Researcher: The target is a transporting ATPase from Gammaproteobacteria, possibly just one domain: MNLTGRTDAVQAEFEKVEIKPQAVEWILSASCGFRFQVSCDNLSGDREPDRVVFTLKVREQVLRYLVQGMPERTQILSDRLRAYYKIDSLTAVHFPVPS

The starting antibody Fv, numbered sequentially along each chain, is: VH: QVQLQQSGAELMNPGASVKISCKSTGYISPNNPIEWVKQRPGHGLEWMGEIHAKKGLANHNEKFKGKAIFTADASSNTAYMELSSLTSEDSAVYYCARRRNEPGGPLDYWGQGTLVTVSA VL: DVLMTQTPLSLPVSLGDQASISCRSSQTLDDDDGDNDLEWYLQKPGQSPKLLIYKVSKRASGVPDRVSGSGSGTDFTLKISRVEAEDLGVYYCFQSDVLSDTFGGGTKLEIK

Predicted starting complex, target first:
Amino acid sequence: MNLTGRTDAVQAEFEKVEIKPQAVEWILSASCGFRFQVSCDNLSGDREPDRVVFTLKVREQVLRYLVQGMPERTQILSDRLRAYYKIDSLTAVHFPVPS
Amino acid sequence: QVQLQQSGAELMNPGASVKISCKSTGYISPNNPIEWVKQRPGHGLEWMGEIHAKKGLANHNEKFKGKAIFTADASSNTAYMELSSLTSEDSAVYYCARRRNEPGGPLDYWGQGTLVTVSA
Amino acid sequence: DVLMTQTPLSLPVSLGDQASISCRSSQTLDDDDGDNDLEWYLQKPGQSPKLLIYKVSKRASGVPDRVSGSGSGTDFTLKISRVEAEDLGVYYCFQSDVLSDTFGGGTKLEIK
């Protein structure tokens, strides 16, 4: 899509605003033992190839948060949810690579 | 005072694997991620990834997935990077650095670097 | 990934001059509280890199007042008000805001 840089710009703008919030949502869902599916609003959220690519990017952000630290409110909520749902610690298995 | 001591220089054959160490001493916390940075001779810095020893989690620059493996031993305050299937493109100085324990924290302490040379 | 472009590649100066180094990101750097995770590192010849500036403008411990950082969005600047010999080396900007962390290509500060 190099001749349609506008399409790339729309995708970059979506990712700029959505990756971090959805990473937080995934962490909190995993803290409850729930499955998580990314929202691909404006990119047809039901299209499987777009969902897989975006899920991988959100997952990369999740790993960044787990390694480097997450926002304080997210950490507190995750700790409380994991205690309630009896989930010891979050690891890569809680954030599966989409197939 | 925090110090990161890396293992010594390595001269390697193509196709081999090498494992470099980064030992933290001084005021140490297992909660600080350890970063790995590549610098080819005469060129700039390239972030390879990081590991959190206590959590056992690693985060990779996509370019280095499959090339580099990060491990750590929290009891000895040592992080490791293993490079596999070495080629001349892997000849570089490799630095470890400590990320300050806060979201988006900077790389506030650096090791002395480990030179890896892969024979042609 | 976020591309960090530094200019100039080489900056020859006389001691006592002001130096200004630019770093531009391929997308706006944003964080949760309005601070950008943008840093500057100095690597002197034969040495490891050293942190100078973090969060765009905050000086690390031991960094003199003559070194300052500024910028927002996609445009960031490092300034040295009076270059001294210990300021010589290669300066790298670094972003750790989203996705893989990335360094700029470096700017070599050297004597004319």

Modeller: All structures and effects on binding here are computed, with no experimental test.

Researcher: The first mutant has heavy H52S and light D32Y. The histidine rests against target Val67, while the aspartate only grazes target Lys20, Tyr65 and Pro71. What happens?

Modeller: The pair is expected to enhance affinity and becomes the running best. Heavy Ser52 keeps the Val67 contact, and light Tyr32 lies against target Lys20 and Pro21. A ring plausibly suits their nonpolar carbons, though either substitution could be responsible.

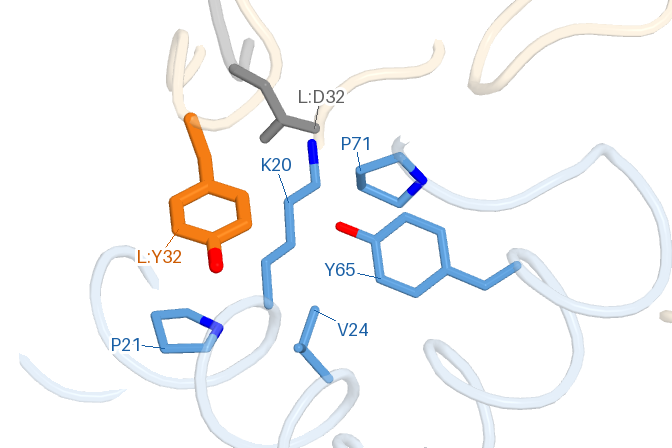
Light D32Y near target Lys20 and Pro21, with the old side chain gray, the new one orange and target residues blue. Throughout, dashed lines are the polar contacts of just the one model drawn; the discussion ignores those that don't recur across predictions.

Researcher: What about heavy P103F and G104Y with light T28N and L99M? The proline touches target residues 69 to 71, and the glycine's backbone hydrogen-bonds to Gln68. The threonine meets target Lys16, and the leucine Lys57, Glu60 and Gln61.

Modeller: This is predicted to be very damaging, and no reliable binding arrangement emerges. Two large rings may overcrowd heavy CDR3.

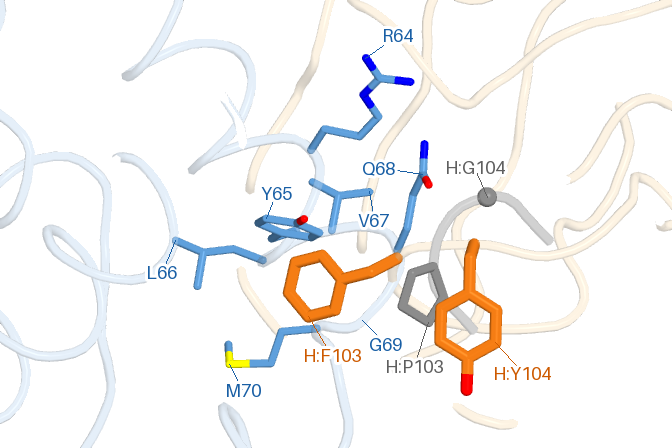
Heavy P103F and G104Y overlaid on the earlier pose, near target Gln68, Gly69 and Met70.

Researcher: And heavy E50S, I51L and G104T with light S96K? The glutamate touches target Val67 and hydrogen-bonds to Gln68, as does the glycine's backbone. The isoleucine skims Val67, and the serine's backbone bonds to target Arg64.

Modeller: They are predicted to be tolerated, without a gain, so the running best stands. Heavy Glu35 takes over a hydrogen bond to target Gln68, and heavy Thr104 bonds to the Gln68 and Met70 backbones. These may offset the bonds lost at heavy 50 and light 96.

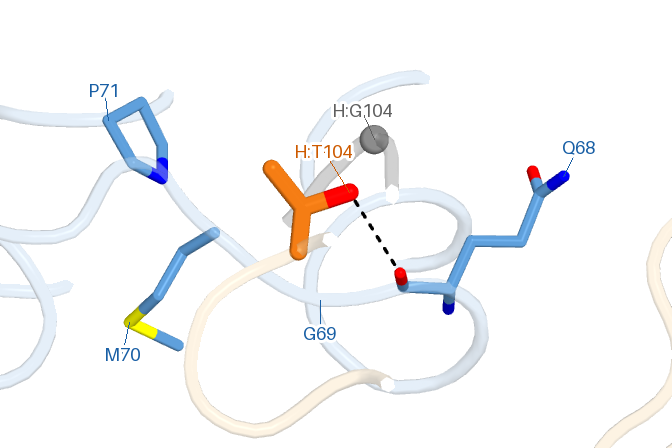
Heavy G104T near target Gln68 and Met70, with the old binder overlaid on the new pose.

Researcher: Take heavy N59T with light Q27Y, D33L and D101K. The asparagine bonds to target Leu63's backbone and touches Arg64 and Val67; the glutamine brushes Lys16. Light Asp33 pairs with target Lys20 and bonds to Tyr65, while light Asp101 pairs with Arg64.

Modeller: Expect sharply reduced affinity; the prediction finds no dependable pose. Removing two salt-bridging acids, and putting a positive charge near target Arg64, is a likely cause.

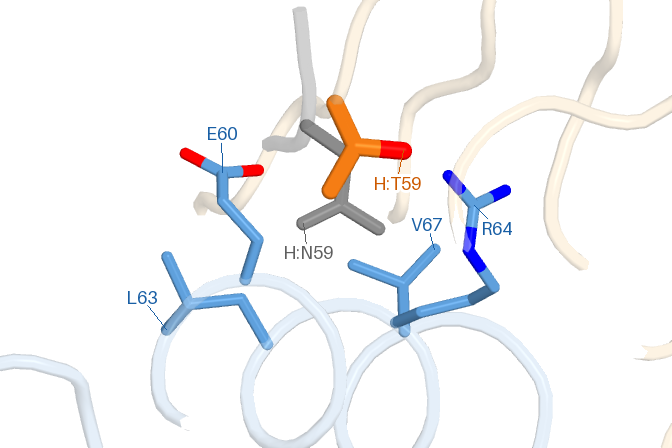
Heavy N59T near target Leu63, Arg64 and Val67.

Researcher: How do heavy G104N and light L99F fare? They replace the glycine bonded to target Gln68 and the leucine against Lys57, Glu60 and Gln61.

Modeller: Together they are predicted to be harmful. Heavy Asn104 preserves the backbone bond, but light Phe99 leaves those three partners for target Arg64, perhaps fitting less well.

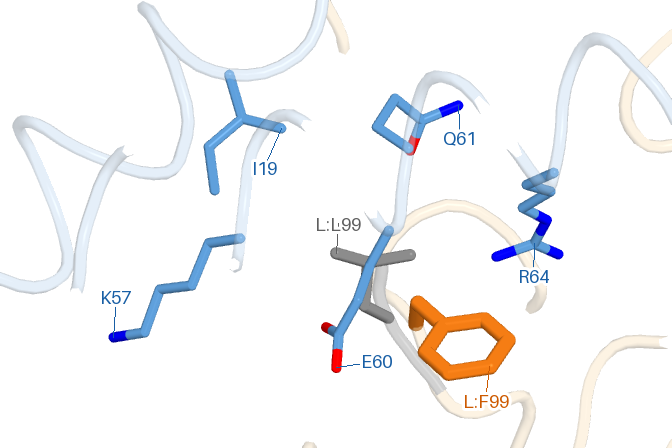
Light L99F near target Lys57, Glu60, Gln61 and Arg64.

Researcher: Suppose those same two residues change through heavy G104A and light L99F, alongside light Y32G and S100D. The tyrosine covers target Lys20 and Pro21; the serine has no lasting contact.

Modeller: That is expected to reduce affinity. Heavy Ala104 touches target Gly69 but loses the Gln68 bond, and light Phe99 meets Glu60 and Arg64. Light Gly32 and Asp100 hold nothing, so the missing tyrosine ring probably contributes.

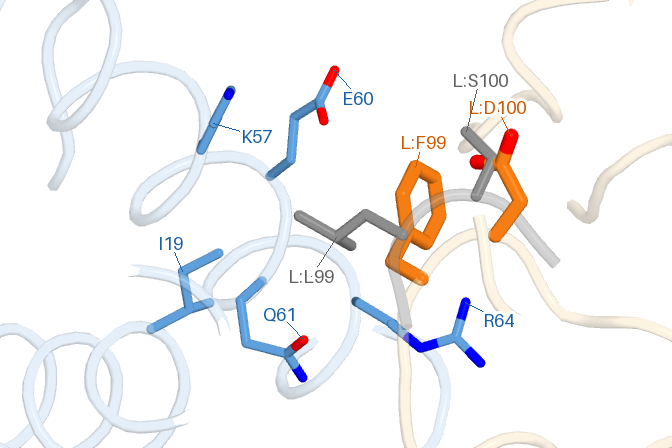
Light L99F and S100D near target Glu60 and Arg64.

Researcher: Next come heavy P33A, K55R and L57I with light V56A. The proline contacts target Val67, the lysine grazes Leu66, and the leucine leans on it. The valine has no steady partner.

Modeller: This mutant is predicted to be advantageous and becomes the running best. Heavy Ala33 retains Val67. Heavy Arg55 hydrogen-bonds to target Ser89 and the Leu66 and Leu90 backbones, while heavy Ile57 nestles among Leu63, Leu66, Val67, Thr91 and Ala92. Arginine's multiple donors and fuller hydrophobic contact could both contribute.

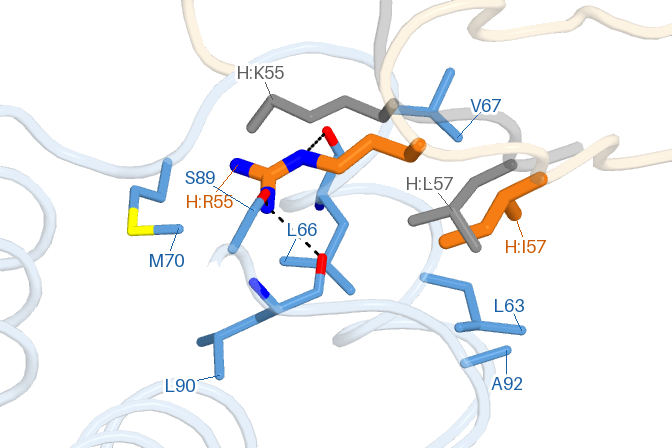
Heavy L57I and K55R near target Leu63, Leu66, Val67, Ser89 and Leu90.

Researcher: Consider heavy N31A, R99Y and P103Y with light L99M. The asparagine skims target Val67, the arginine touches Gln68, the proline spans Tyr65 and residues 69 to 71, and the leucine meets Glu60.

Modeller: The prediction is a large loss of affinity. Heavy Tyr99 keeps Gln68, but heavy Tyr103 moves to target Gln75, and heavy 102 and 104 lose their backbone bonds to Gln68. The loop seems unseated.

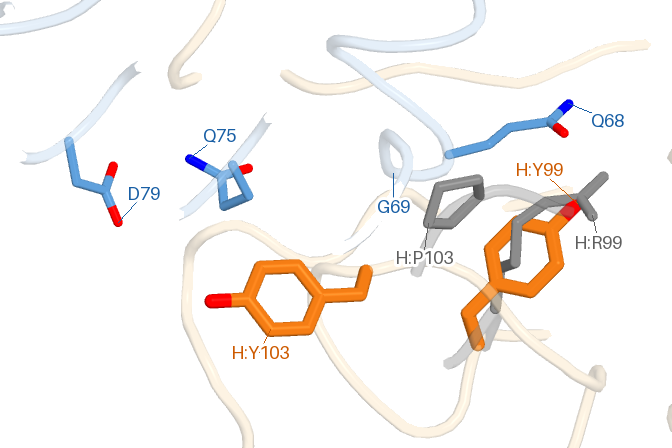
Heavy P103Y and R99Y near target Gln68 and Gln75, with the old binder overlaid on the new pose.

Researcher: What of heavy N59Y with light D97E, L99F and S100E? The asparagine bonds to target Leu63's backbone, and the aspartate holds Lys20 by both salt bridge and backbone bond. The leucine touches Glu60; the serine is free.

Modeller: They are predicted to be very harmful. Heavy Tyr59 touches target Glu60, Leu63 and Val67 without the hydrogen bond, light Glu97 keeps only the salt bridge, and light Phe99 shifts to Arg64. The shorter residues may place those bonds better.

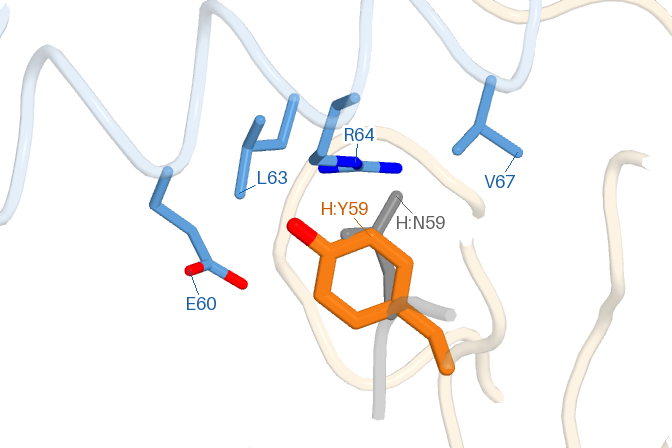
Heavy N59Y near target Glu60, Leu63 and Val67.

Researcher: Then heavy A33V, R100L and N101S with light L99D? The alanine touches target Val67, the arginine and asparagine brush Gln68, and the leucine meets Glu60.

Modeller: Affinity is expected to fall steeply. Heavy Val33 keeps Val67 and light Asp99 makes a backbone bond to target Arg64, but heavy CDR3 loses contacts with Tyr65, Gln68 and Gly69. That loosening may matter, as may an acid near target Glu60.

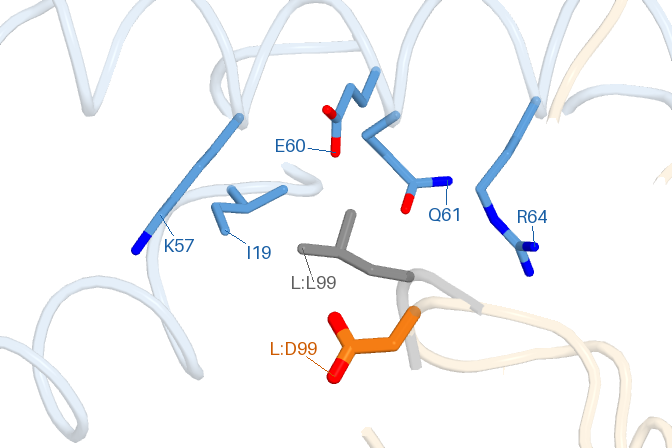
Light L99D near target Glu60 and Arg64.

Researcher: And heavy N31V, R55T, R99Q and N101Q? The asparagines graze target Val67 and Gln68 respectively. Heavy Arg55 bonds to target Leu66, Ser89 and Leu90, and heavy Arg99 touches Gln68.

Modeller: These are predicted to be severely damaging. Heavy Val31 and Gln99 engage target Gln68, but heavy Thr55 hardly reaches Leu66. Threonine is probably too short to maintain the arginine's hydrogen bonds.

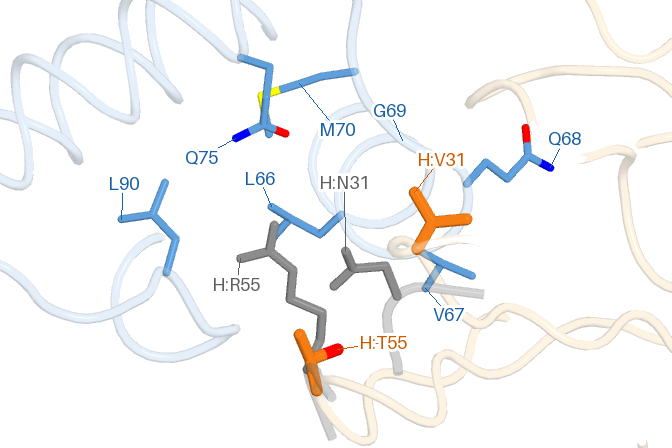
Heavy R55T and N31V near target Leu66, Gln68 and Leu90.

Researcher: How about heavy P30T, G56D, R100A and P106Q? Only the arginine reaches the target, brushing Gln68.

Modeller: The set is predicted to be helpful and is carried forward as the running best. The new residues add no contacts themselves, so the cause is unclear. Heavy Asn101 gains a bond to target Gln68's backbone, heavy Asn59 reaches Arg64, and light Tyr32 reaches Val24, perhaps as the loops resettle. Light Asp31 gives up target Lys20.

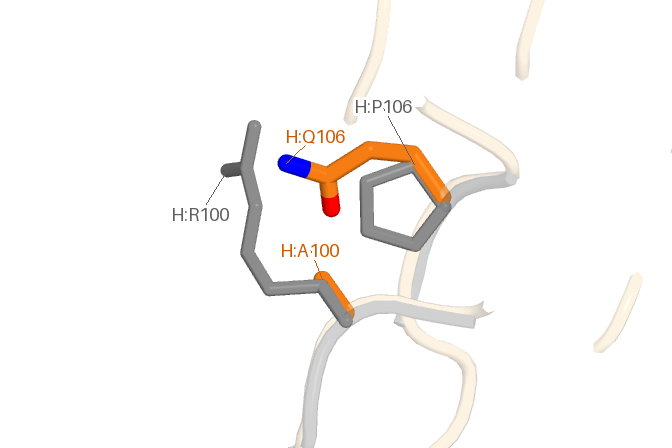
Heavy R100A and P106Q, with no target residue close enough to draw.

Researcher: Now heavy S52G, N59R and G104Y with light D30V. The serine touches target Val67, the asparagine bonds to Leu63, the glycine bonds to Gln68, and the aspartate pairs with Lys20.

Modeller: They are expected to reduce affinity greatly. Heavy Arg59 pairs with target Glu60 but sits near the like-charged Arg64. Heavy Tyr104 adds contacts, yet heavy Gly52 slackens on Val67 and light Val30 forfeits the salt bridge. Repulsion and those losses probably outweigh the additions.

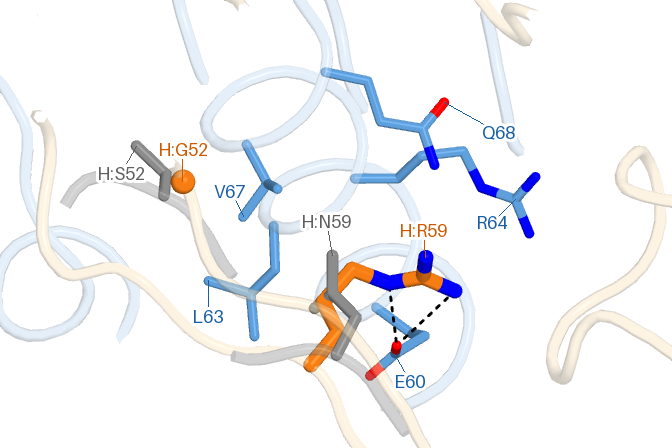
Heavy N59R and S52G near target Glu60, Arg64 and Val67.

Researcher: What follows from heavy S52R with light Q27F, Y32F and S96M? The heavy serine meets target Val67, the glutamine grazes Lys16, the tyrosine covers Lys20, Pro21 and Val24, and the light serine's backbone bonds to Arg64.

Modeller: The combination is predicted to be highly damaging and yields no trustworthy pose. A long, charged arginine may not fit beside target Val67, but no single substitution can be blamed.

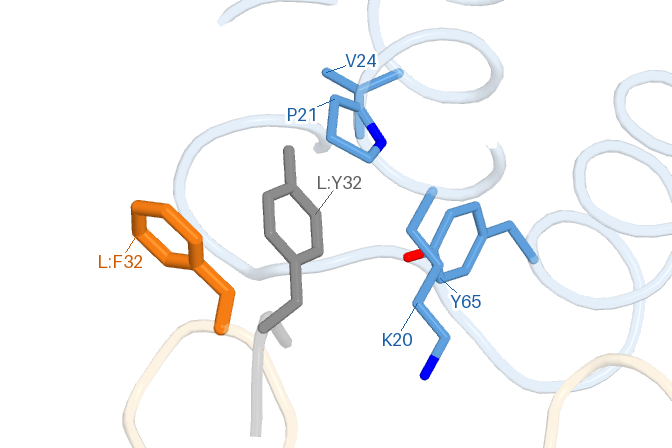
Light Y32F overlaid on the earlier pose, near target Lys20, Pro21 and Val24.

Researcher: Take heavy S52N, R55K and P103S with light D33S. The serine touches target Val67, the arginine bonds to Leu66, Ser89 and Leu90, the proline spans Tyr65 and residues 69 to 71, and the aspartate holds Lys20 and Tyr65.

Modeller: A major drop in affinity is expected. Heavy Asn52 and Ser103 gain bonds to the target backbone, but heavy Lys55 retains only Leu66 and light Ser33 disengages. The new bonds apparently cannot compensate.

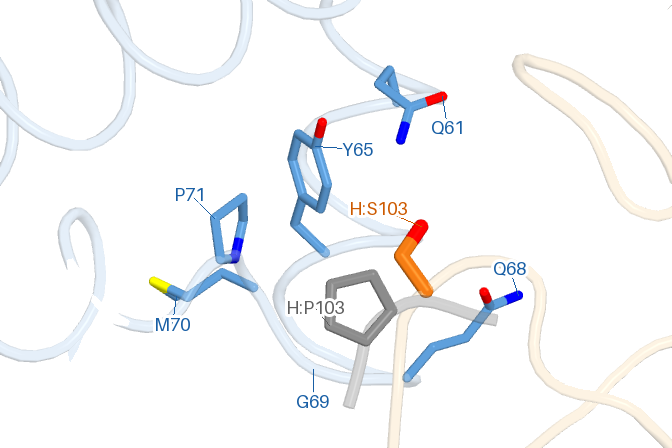
Heavy P103S near target Tyr65, Gly69, Met70 and Pro71.

Researcher: And heavy S52P with light Q27L, D30M and D33T? The serine meets target Val67, the glutamine skims Lys16, and both aspartates pair with Lys20.

Modeller: This is predicted to be very harmful. Both salt bridges vanish, although light Asp37 picks up target Lys20 and light Leu27 and Met30 engage Lys16. Heavy Arg55 also loses its bonds to the target backbone, possibly because the proline distorts its loop.

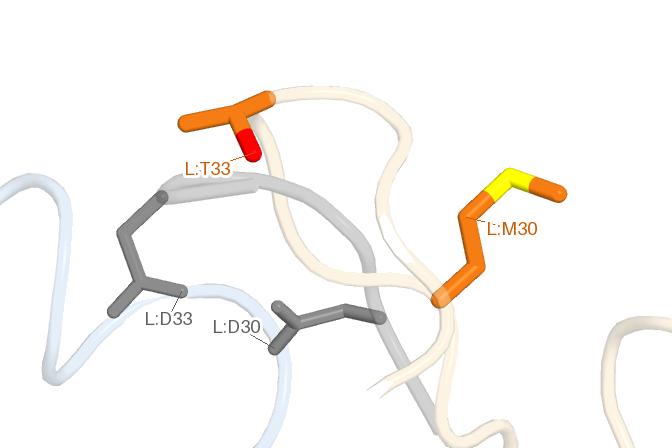
Light D33T and D30M, with the old binder overlaid on the new pose and no target residue close enough to draw.

Researcher: What about heavy R99S with light D33W, V98T and L99F? The arginine touches target Gln68, the aspartate holds Lys20 and Tyr65, the valine grazes Arg64, and the leucine meets Glu60.

Modeller: They are expected to reduce affinity. Light Trp33 covers target Val24 and Pro71, while light Thr98 and Phe99 spread over Ile19 and Glu60. That added surface seemingly cannot replace the salt bridge, light Tyr32's lost contacts and the firmer hold on Gln68.

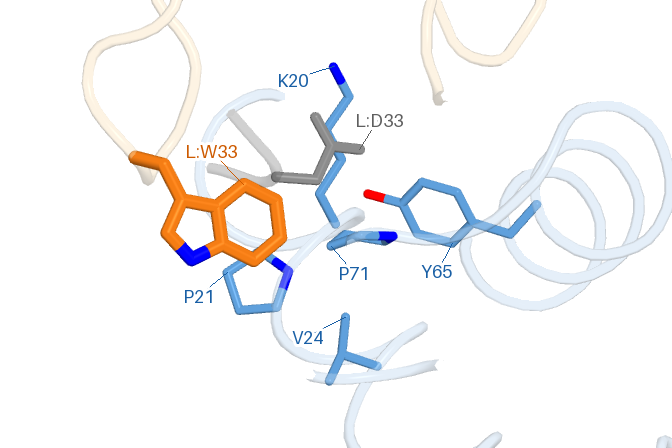
Light D33W near target Lys20, Val24 and Pro71, with the old binder overlaid on the new pose.

Researcher: Consider heavy E102L and P103A with light Y32K and L99N. The glutamate's backbone bonds to target Gln68, the proline spans Tyr65 and residues 69 to 71, the tyrosine covers Lys20, Pro21 and Val24, and the leucine touches Glu60.

Modeller: The mutant is predicted to be severely harmful. The pose shifts, and the first three positions lose their hold, though light Asn99 makes a backbone bond to target Arg64. Weakening two loops together probably explains the movement.

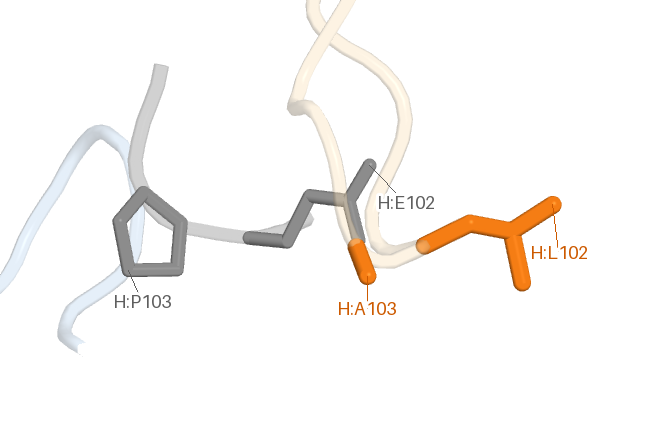
Heavy P103A and E102L, with the old binder overlaid on the new pose and no target residue close enough to draw.

Researcher: Which design is best overall, and what does this target want?

Modeller: It carries heavy P30T, P33A, H52S, K55R, G56D, L57I, R100A and P106Q with light D32Y and V56A. Its interface is confidently modelled, and it is predicted to bind far better than the start: VH: QVQLQQSGAELMNPGASVKISCKSTGYISTNNAIEWVKQRPGHGLEWMGEISAKRDIANHNEKFKGKAIFTADASSNTAYMELSSLTSEDSAVYYCARRANEPGGQLDYWGQGTLVTVSA VL: DVLMTQTPLSLPVSLGDQASISCRSSQTLDDYDGDNDLEWYLQKPGQSPKLLIYKASKRASGVPDRVSGSGSGTDFTLKISRVEAEDLGVYYCFQSDVLSDTFGGGTKLEIK

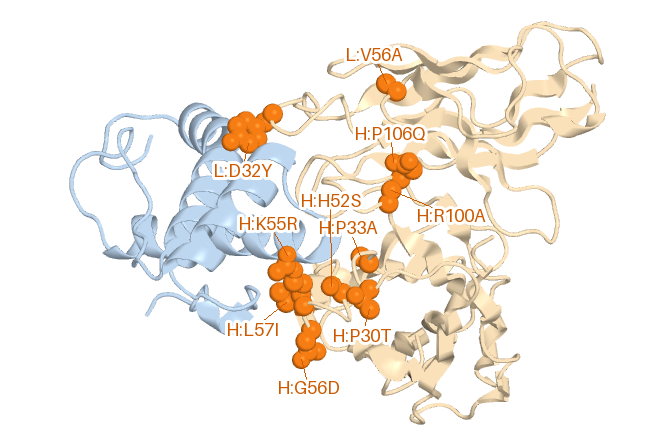
The final complex, with the target pale blue, the binder pale orange and side chains that differ from the start as orange spheres.

Modeller: Because substitutions came in groups, individual preferences are inferences. Around target Leu63, Leu66 and Val67, the predictions favor small residues at heavy 33 and 52, hydrophobic heavy Ile57, and hydrogen-bonding heavy Arg55 and Asn59. The target's Gln68 loop suits backbone bonds from heavy 101, 102 and 104, with compact heavy Pro103 against it.

On the light chain, they favor Asp30, Asp33 and Asp97 around target Lys20, Tyr32 over Pro21 and Val24, Leu99 against Glu60, and Asp101 opposite Arg64. They disfavor removing those acids, placing bulky rings at heavy 103 or 104, shortening heavy Arg55, and introducing positive charge at heavy 59 or light 101, near target Arg64.